# Engineering an antibody Fv against a DUF1653 domain-containing protein

The target was a DUF1653 domain-containing protein from unclassified Caudoviricetes.

Target sequence: MTNNPITTSRVLHYKPRNTNYRMLHHNVKIKSSDGSWELGCVYQDKDSGNIYTRPYSMFDIGNWEIVK

Starting Fv, with heavy (HC) and light (LC) chains each numbered sequentially: VH: EVQLVESGPGLVQPSQSLSITCTVSGFSLTKDDVHWVRQSPGKGLEWLGVIWSKGYTNYNAAFISRLSITKDNSKSQVFFKMNSLQPNDTAVYYCDREDDKTYIIDYWGQGTLVTVSA VL: DVLMTQSPLSLPVSLGDQASISCRSSQTIVNDKGDNWLEWYLQKPGQSPKLLIYKASNRFYGVPDRFSGSGSGTDFTLKISRVEAEDLGVYYCFQDFSVPLTFGGGTKLEIK

Predicted structure:
Amino acid sequence: MTNNPITTSRVLHYKPRNTNYRMLHHNVKIKSSDGSWELGCVYQDKDSGNIYTRPYSMFDIGNWEIVK
Amino acid sequence: EVQLVESGPGLVQPSQSLSITCTVSGFSLTKDDVHWVRQSPGKGLEWLGVIWSKGYTNYNAAFISRLSITKDNSKSQVFFKMNSLQPNDTAVYYCDREDDKTYIIDYWGQGTLVTVSA
Amino acid sequence: DVLMTQSPLSLPVSLGDQASISCRSSQTIVNDKGDNWLEWYLQKPGQSPKLLIYKASNRFYGVPDRFSGSGSGTDFTLKISRVEAEDLGVYYCFQDFSVPLTFGGGTKLEIK
């Protein structure tokens, strides 16, 4: 995911639930069950305050969009 | 009538810590975010970081090792602390409101001048 | 980091002139919905910056309609149709699309 604008974003939108997320940390190294590392992020639901993490590769354009 | 007012020490000795209090009114720290920005002759306007309504912070990487932003929602105060000041940290320091619905940084405090003596 | 480049650095005018200020970003600051995360601020002498234009083209509350913003992507312009004395000061563009958030170097609007 070189030069992916998500890696410097501040706010994402998840279309299915109409929810917004604040990007807490970028370029987090996430270790997969096969022992490999992927880059990802830590993000927070703006309403509930719940914190999530996932690799950047798991943000599909069908469901996710960058607000800013 | 959104207002932000910065209150700082004015003069700081080299290697000392800087503490600034931002007192806000006309909005709630439980809903809106507060950014910190400084202005100096050498570097112009620089974004330092943000404290989000739910209390998490994001810092400019250039400052992350010496910057801490905290807040007290019930007192409507945001606290800025920066360690190990040097003369090139002399600047006017601002706190700014980001509206939680529009995501626009729309209101700035008046600023407080911090001078780091040689 | 997104570099914000303003031109000119200084813009001398007579009252009543048109003024035009350019801001360019080193990479795109527009999202997929077409929102340009570009703000213009005016800092009058002795004051803090005040928001004029948000999302490239929208006037903030109380801003006279002689101010207009345009552009998209990486190339942005602020225009003042008839400069008044209260418009003098330093104009800054600002991007809030990519962390770290970054400002232009400023354009000083001053009397000839």

All structures and binding changes described here were computed predictions rather than measurements.

## Step 1: HC 100

The starting Fv, the first template, received tyrosine in place of HC Asp100, which had formed a salt bridge and a backbone hydrogen bond with target Lys46. With this substitution, the variant was predicted to outbind the template, and replaced it.

Tyrosine only grazed Lys46. LC Asp96 gained a backbone hydrogen bond to target Arg10, while polar contacts from HC Asn58, Glu98 and Tyr103 lapsed. The contacts did not readily explain the gain.

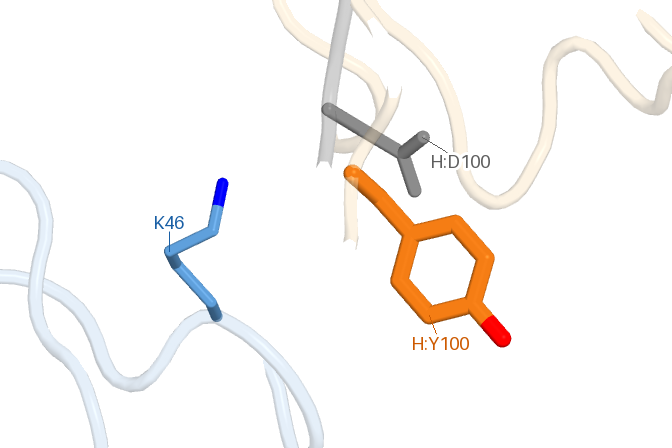
Tyrosine (orange) in place of HC Asp100 (gray), with target Lys46 (blue). In every panel, a dashed line is a polar contact in that particular model; the text counts only contacts that most of the models share.

## Step 2: HC 58, LC 97 and 98

Glutamine was put in place of HC Asn58, leucine in place of LC Phe97 and aspartate in place of LC Ser98. The asparagine had lacked a stable partner, the phenylalanine had rested against target Asn4 and Lys68, and the serine had brushed Arg10. When these went in, predicted affinity rose, and all were kept.

Leucine retained Lys68 and hydrogen-bonded to Arg10 through its backbone. The others added no contacts, though aspartate's charge may have suited nearby Arg10.

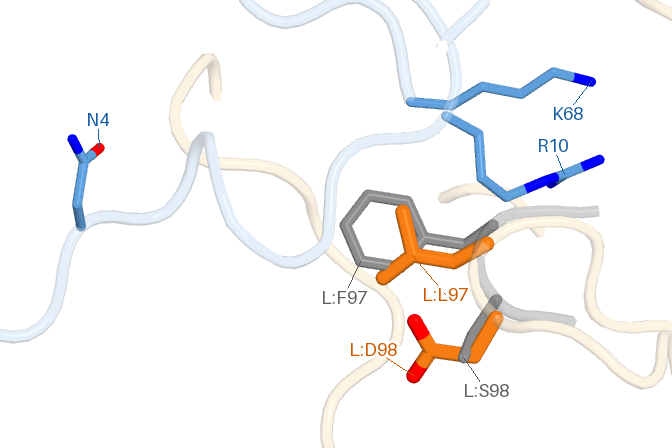
LC Leu97 and Asp98 in place of phenylalanine and serine, with target Asn4, Arg10 and Lys68.

## Step 3: HC 33, LC 37 and 96

This step tested tyrosine in place of HC Asp33 and valine in place of both LC Trp37 and LC Asp96. The aspartates had formed salt bridges, the first with target Arg22 and the second with Arg10 and Lys68, while the tryptophan had covered Val67 and Lys68. Predicted affinity worsened sharply, so the template stayed.

No reliable binding pose emerged, plausibly because charge pairing and aromatic packing were removed together.

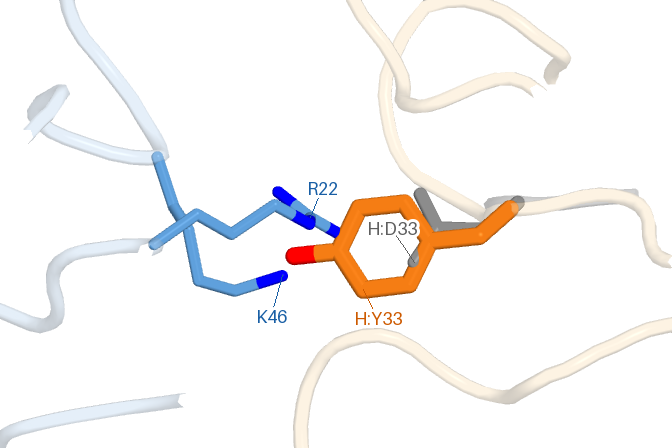
Tyrosine in place of HC Asp33, overlaid on the earlier pose, with target Arg22 and Lys46.

## Step 4: HC 52 and 56

Tyrosine went in place of HC Trp52, which had lain against target Arg22 and Leu24, and proline in place of HC Tyr56, which had contacted Leu24, Gln44 and Ile51. If adopted, these were expected to match the template, which was retained.

Tyrosine kept Arg22, and proline kept Leu24 and Gln44. This patch apparently tolerated somewhat less packing.

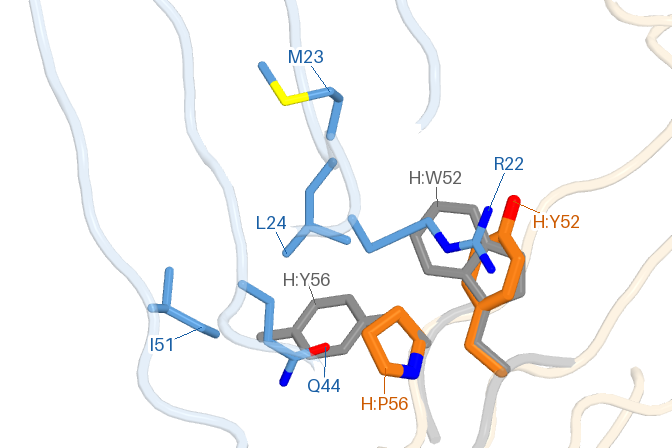
HC Tyr52 and Pro56 in place of tryptophan and tyrosine, with target Arg22, Leu24, Gln44 and Ile51.

## Step 5: HC 98 and 103, LC 96

The variant carried aspartate in place of HC Glu98, serine in place of HC Tyr103 and glutamate in place of LC Asp96. All three originals had reached target Lys68, HC Glu98 only marginally. The tyrosine had also contacted Val11, Lys46 and Val67. The mutant's predicted binding was greatly diminished, and it was discarded.

Its position on the target was uncertain. Both acidic sites kept their charge, suggesting that lost bulk or altered reach was responsible.

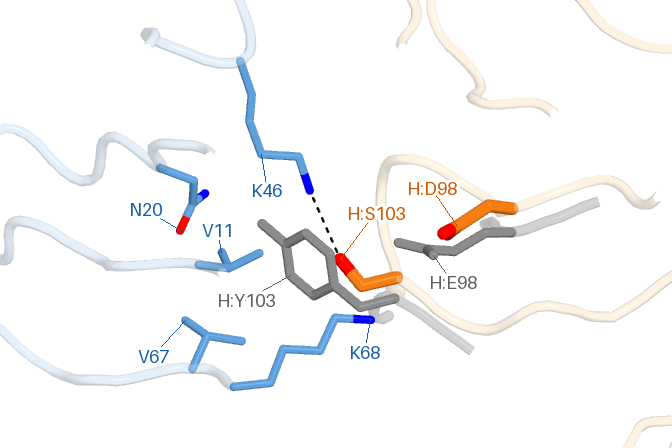
HC Ser103 and Asp98 in place of tyrosine and glutamate, with target Val11, Lys46, Val67 and Lys68.

## Step 6: LC 97

Phenylalanine returned in place of LC Leu97, which had touched target Arg10 and Lys68. With this reversion, the binder appeared to match the template in predicted affinity, and leucine stayed.

Both contacts survived, fitting an Arg10 bond made by the backbone. The gain in step 2 therefore probably owed more to the other substitutions.

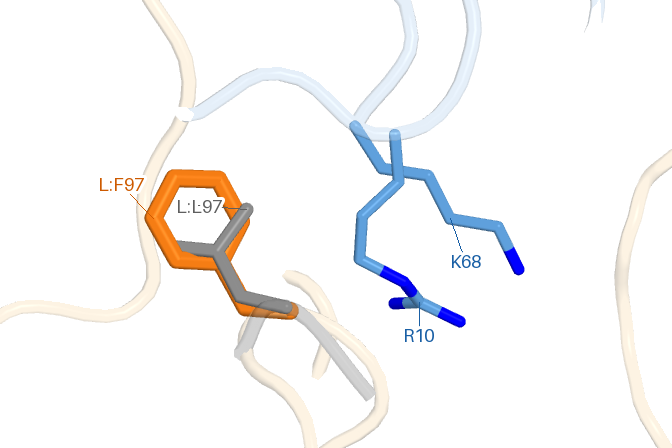
Phenylalanine in place of LC Leu97, with target Arg10 and Lys68.

## Step 7: HC 103, LC 37

Glutamine was put in place of HC Tyr103 and isoleucine in place of LC Trp37. Both rings had pressed against target Val67 and Lys68, and the tryptophan had hydrogen-bonded to the Val67 backbone. When these went in, predicted affinity fell steeply, and neither was kept.

The pose shifted. Glutamine held only the backbone bond to Lys68, isoleucine found no lasting partner, and LC Lys33 lost its salt bridge. New contacts from LC Asp32 to target Glu65 and Ile66 apparently could not replace the aromatic packing.

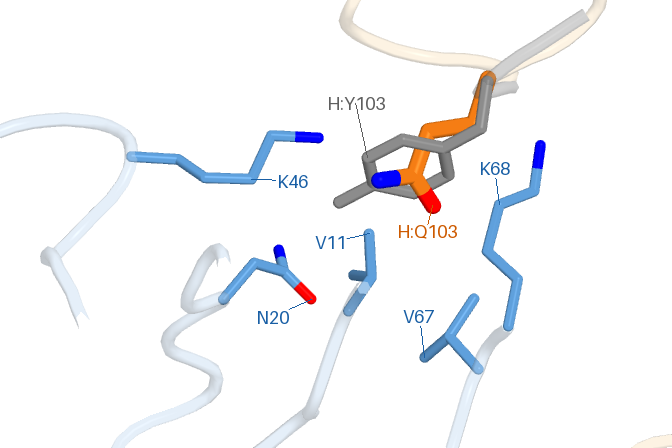
Glutamine in place of HC Tyr103, with target Val11, Lys46, Val67 and Lys68.

## Step 8: HC 56 and 103, LC 33

This step tested tryptophan in place of HC Tyr56, isoleucine in place of HC Tyr103 and tyrosine in place of LC Lys33. The tyrosines had occupied the target's Leu24 and Val11 patches, respectively, and the lysine had paired with Glu65. Predicted affinity worsened greatly, leaving the template unchanged.

No dependable pose was found. Crowding, isoleucine's branched shape or the lost charge could each have contributed.

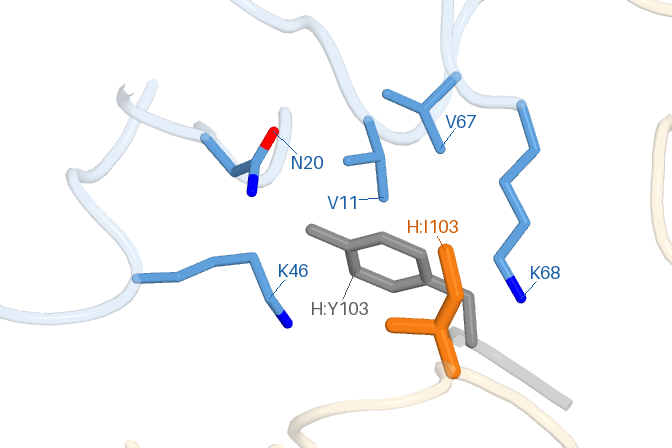
Isoleucine in place of HC Tyr103, with target Val11, Lys46, Val67 and Lys68.

## Step 9: HC 33, LC 32 and 96

Leucine went in place of HC Asp33, threonine in place of LC Asp32 and asparagine in place of LC Asp96. These aspartates had respectively paired with target Arg22, touched Pro5, and bridged Arg10 and Lys68. If adopted, the changes were expected to leave the template much the better binder, so they were dropped.

The variant could not be placed reliably. Asparagine resembles aspartate without its charge, so, as in step 3, lost salt bridges were a likely cause.

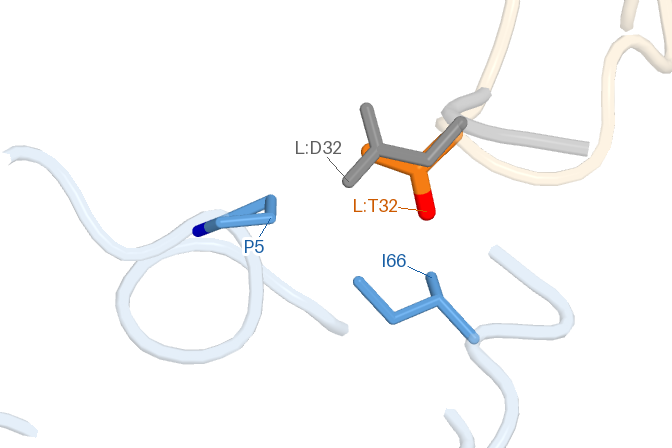
Threonine in place of LC Asp32, overlaid on the earlier pose, with target Pro5 and Ile66.

## Step 10: HC 100 and 103, LC 33

The variant carried asparagine in place of HC Tyr100, phenylalanine in place of HC Tyr103 and arginine in place of LC Lys33. The originals had respectively grazed target Lys46, covered the Val11 patch and paired with Glu65. The mutant's predicted binding was preserved, and the template stood.

Asparagine still grazed Lys46, phenylalanine covered much the same patch, and arginine kept the salt bridge while bonding to the target's Ile66 backbone. The HC Tyr103 hydroxyl seemed dispensable.

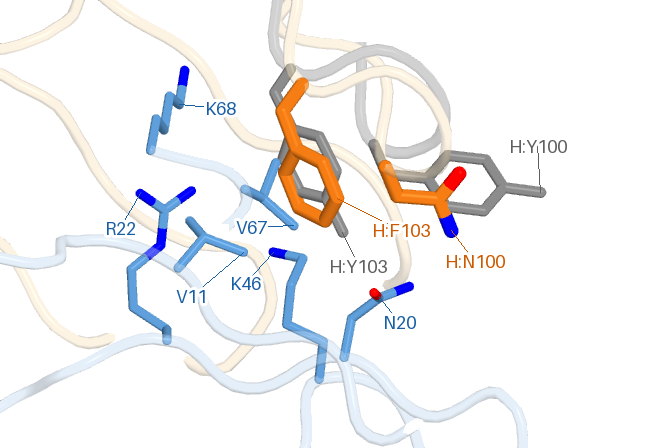
HC Phe103 and Asn100 in place of tyrosines, with target Val11, Asn20, Lys46 and Val67.

## Step 11: HC 53 and 103

Asparagine was put in place of HC Ser53, which had skimmed target Lys46, and leucine in place of HC Tyr103, which had contacted Val11, Lys46, Val67 and Lys68. With both present, the variant was predicted to outbind the template, and succeeded it.

Asparagine hydrogen-bonded to the Lys46 backbone, while leucine kept only Val11 and the backbone bond to Lys68. The amide's longer reach may have outweighed the reduced packing.

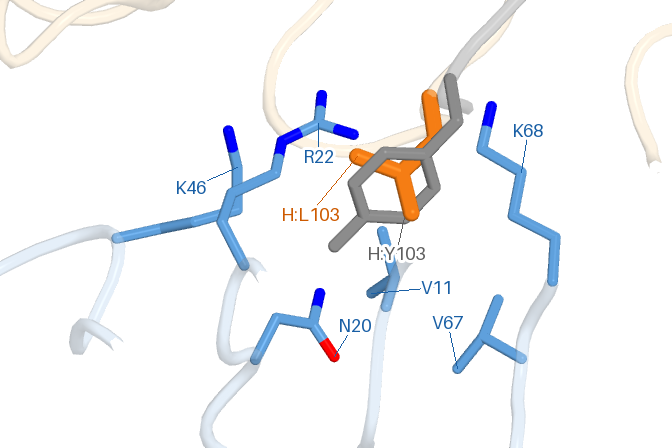
Leucine in place of HC Tyr103, with target Val11, Lys46, Val67 and Lys68.

## Step 12: HC 52 and 58

Glutamine went in place of HC Trp52, which had rested on target Arg22 and Leu24, and tryptophan in place of HC Gln58, which had scarcely reached Arg10. When these went in, predicted affinity fell sharply, and both were rejected.

The new tryptophan lay against Arg10, but glutamine made only glancing contacts, and HC Tyr56 lost target Ile51. Position 52 may have needed a more hydrophobic residue, or position 58 a smaller one.

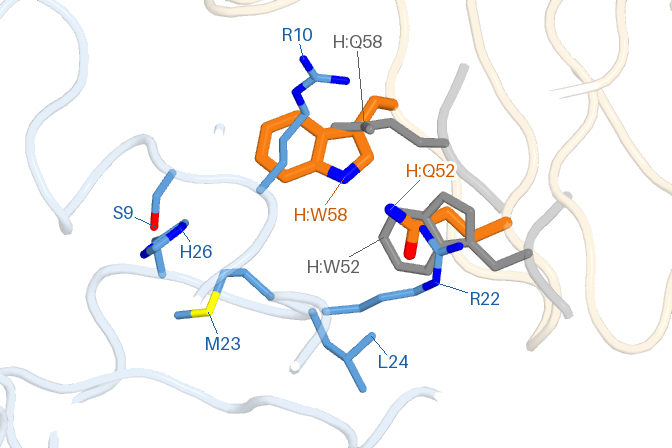
HC Gln52 and Trp58 in place of tryptophan and glutamine, with target Arg10, Arg22 and Leu24.

## Step 13: HC 52, LC 99

This step tested leucine in place of HC Trp52, the neighbor of target Arg22 and Leu24, and aspartate in place of LC Val99, which had leaned on Arg10. Predicted affinity improved, and both entered the template.

Leucine kept Arg22, while aspartate hardly met Arg10. HC Gln58 gained a bond to the target's Met23 backbone, HC Glu98 a salt bridge to Lys68, and LC Leu97 contact with Asn4. A smaller hydrophobic residue perhaps let its neighbors settle closer, and added negative charge may have suited this basic surface.

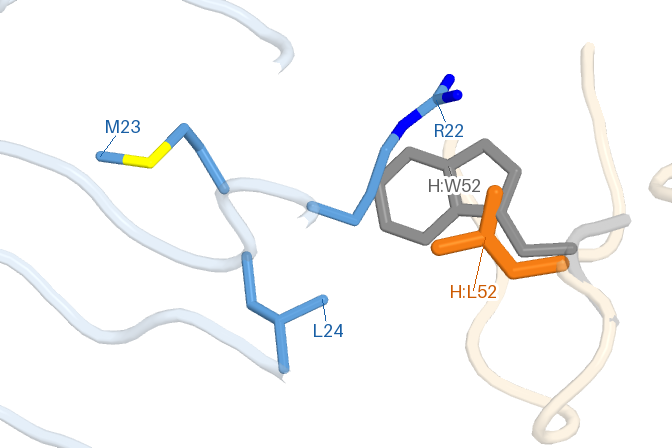
Leucine in place of HC Trp52, with target Arg22, Met23 and Leu24.

## Step 14: HC 56, LC 33

Leucine was put in place of HC Tyr56, which had touched target Leu24, and asparagine in place of LC Lys33, the salt-bridge partner of Glu65. If adopted, these were expected to equal the template, which remained.

Leucine still met Leu24, and asparagine hydrogen-bonded to Glu65, suggesting that neither the ring nor the charge was essential.

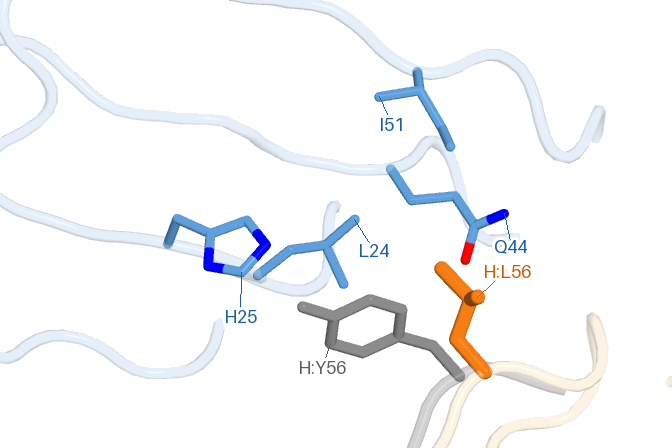
Leucine in place of HC Tyr56, with target Leu24, Gln44 and Ile51.

## Step 15: HC 33, LC 31 and 32

The variant carried serine in place of HC Asp33, proline in place of LC Asn31 and threonine in place of LC Asp32. The originals had respectively bridged target Arg22 and Lys46, bonded to the Val67 backbone and bonded to Thr2. The mutant's predicted binding was diminished, and it was set aside.

Serine merely brushed Arg22, threonine had no lasting contact, and proline, which cannot donate a hydrogen bond, rested against Ile66 and Val67. Lost polar interactions probably outweighed new HC Tyr100 contacts with target Lys46 and Asp47.

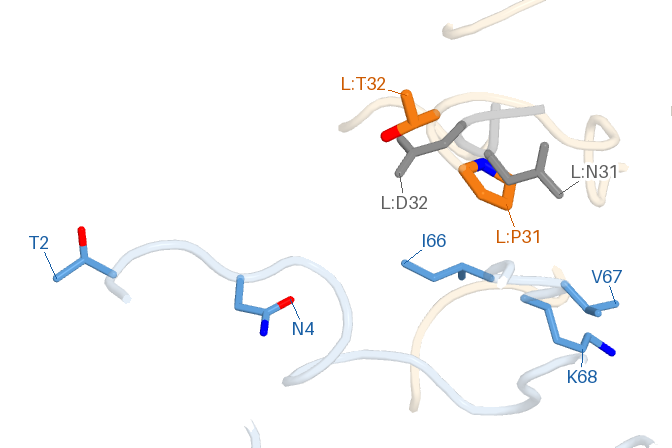
LC Pro31 and Thr32 in place of asparagine and aspartate, with target Thr2, Ile66 and Val67.

## Step 16: HC 57, 101 and 103

Alanine went in place of HC Thr57, proline in place of HC Lys101 and tryptophan in place of HC Leu103. Only the leucine had consistently engaged the target, through a backbone bond to Lys68. With these installed, the variant was predicted to outbind the template, and was carried forward.

Tryptophan kept that bond and spread across target Val11, Asn20, Lys46 and Val67, while HC Tyr100 gained a bond to Asn20. The broad ring was a plausible contributor. Alanine and proline remained out of contact, though proline may have stiffened the loop.

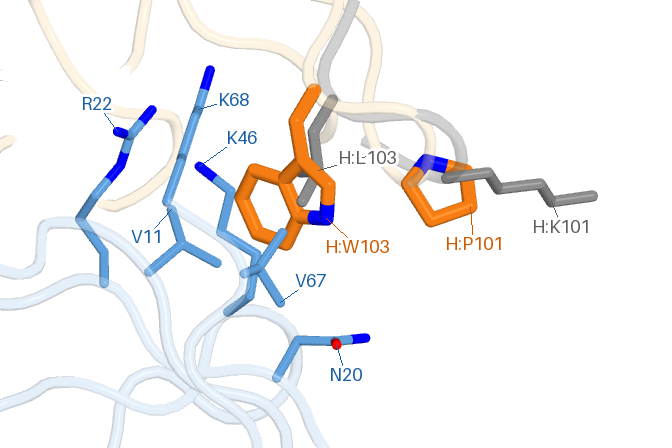
HC Trp103 and Pro101 in place of leucine and lysine, with target Val11, Asn20, Lys46 and Val67.

## Step 17: HC 53 and 100, LC 97

Serine returned in place of HC Asn53, aspartate in place of HC Tyr100 and phenylalanine in place of LC Leu97. The asparagine had held target Lys46; the tyrosine Asn20, Lys46 and Asp47; and the leucine Asn4, Arg10 and Lys68. When these went in, predicted affinity fell greatly, so the template stayed.

Aspartate paired with Lys46, but the bonds to Asn20, Asp47, Arg10 and the Lys46 backbone disappeared. Because phenylalanine had been neutral in step 6, the HC reversions seemed the likelier cause.

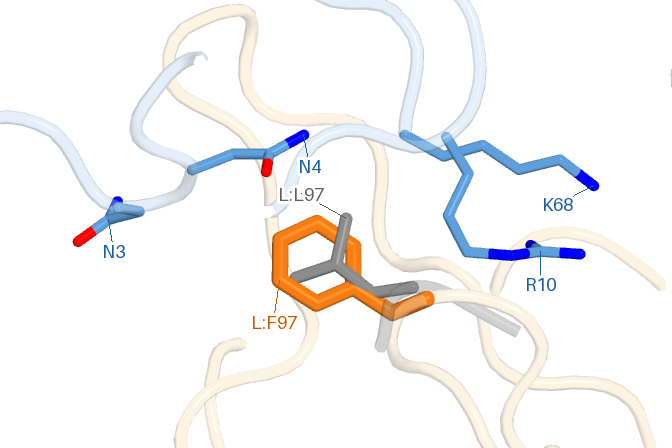
Phenylalanine in place of LC Leu97, with target Asn4, Arg10 and Lys68.

## Step 18: LC 31 and 96

This step tested histidine in place of LC Asn31, which had bonded to the backbone of target Ile66 and Val67, and methionine in place of LC Asp96, which had bridged Arg10 and Lys68. Predicted affinity worsened, and neither was kept.

Histidine lay against Ile66 and Lys68 without hydrogen bonding, and methionine retained only a backbone bond to Arg10. Packing apparently could not replace the polar interactions.

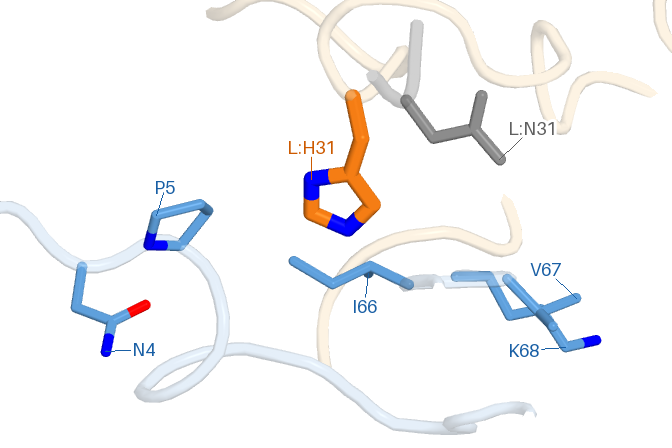
Histidine in place of LC Asn31, with target Ile66, Val67 and Lys68.

## The final design

The step 16 variant was best overall, with a confidently modelled interface and far stronger predicted binding than the start. It had acquired HC Leu52, Asn53, Ala57, Gln58, Tyr100, Pro101 and Trp103, and LC Leu97, Asp98 and Asp99.

Final sequence: VH: EVQLVESGPGLVQPSQSLSITCTVSGFSLTKDDVHWVRQSPGKGLEWLGVILNKGYAQYNAAFISRLSITKDNSKSQVFFKMNSLQPNDTAVYYCDREDYPTWIIDYWGQGTLVTVSA VL: DVLMTQSPLSLPVSLGDQASISCRSSQTIVNDKGDNWLEWYLQKPGQSPKLLIYKASNRFYGVPDRFSGSGSGTDFTLKISRVEAEDLGVYYCFQDLDDPLTFGGGTKLEIK

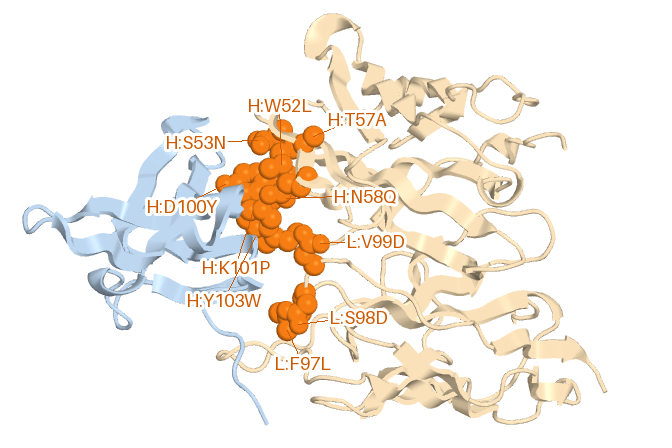
The final complex, with the target pale blue, the binder pale orange and substituted side chains as orange spheres.

## What the predictions favored

The predictions favored acidic residues facing the target's basic ones: HC Asp33 against Arg22 and Lys46, HC Glu98 against Arg22 and Lys68, and LC Asp96 against Arg10 and Lys68. Around target Val67 they favored broad rings at LC 37 and HC 103, although leucine also served at the latter. Hydrogen bonds came from HC Asn53 and Tyr100 near target Lys46, and from LC Asn31 to the target backbone. HC 52 suited leucine or an aromatic residue, while HC 56, LC 33 and LC 97 allowed some variety.

The changes to avoid, all inferred from combined substitutions, were replacing HC Asp33 or LC Asn31, Trp37 or Asp96, putting serine, glutamine or isoleucine at HC 103, and pairing glutamine at HC 52 with tryptophan at HC 58.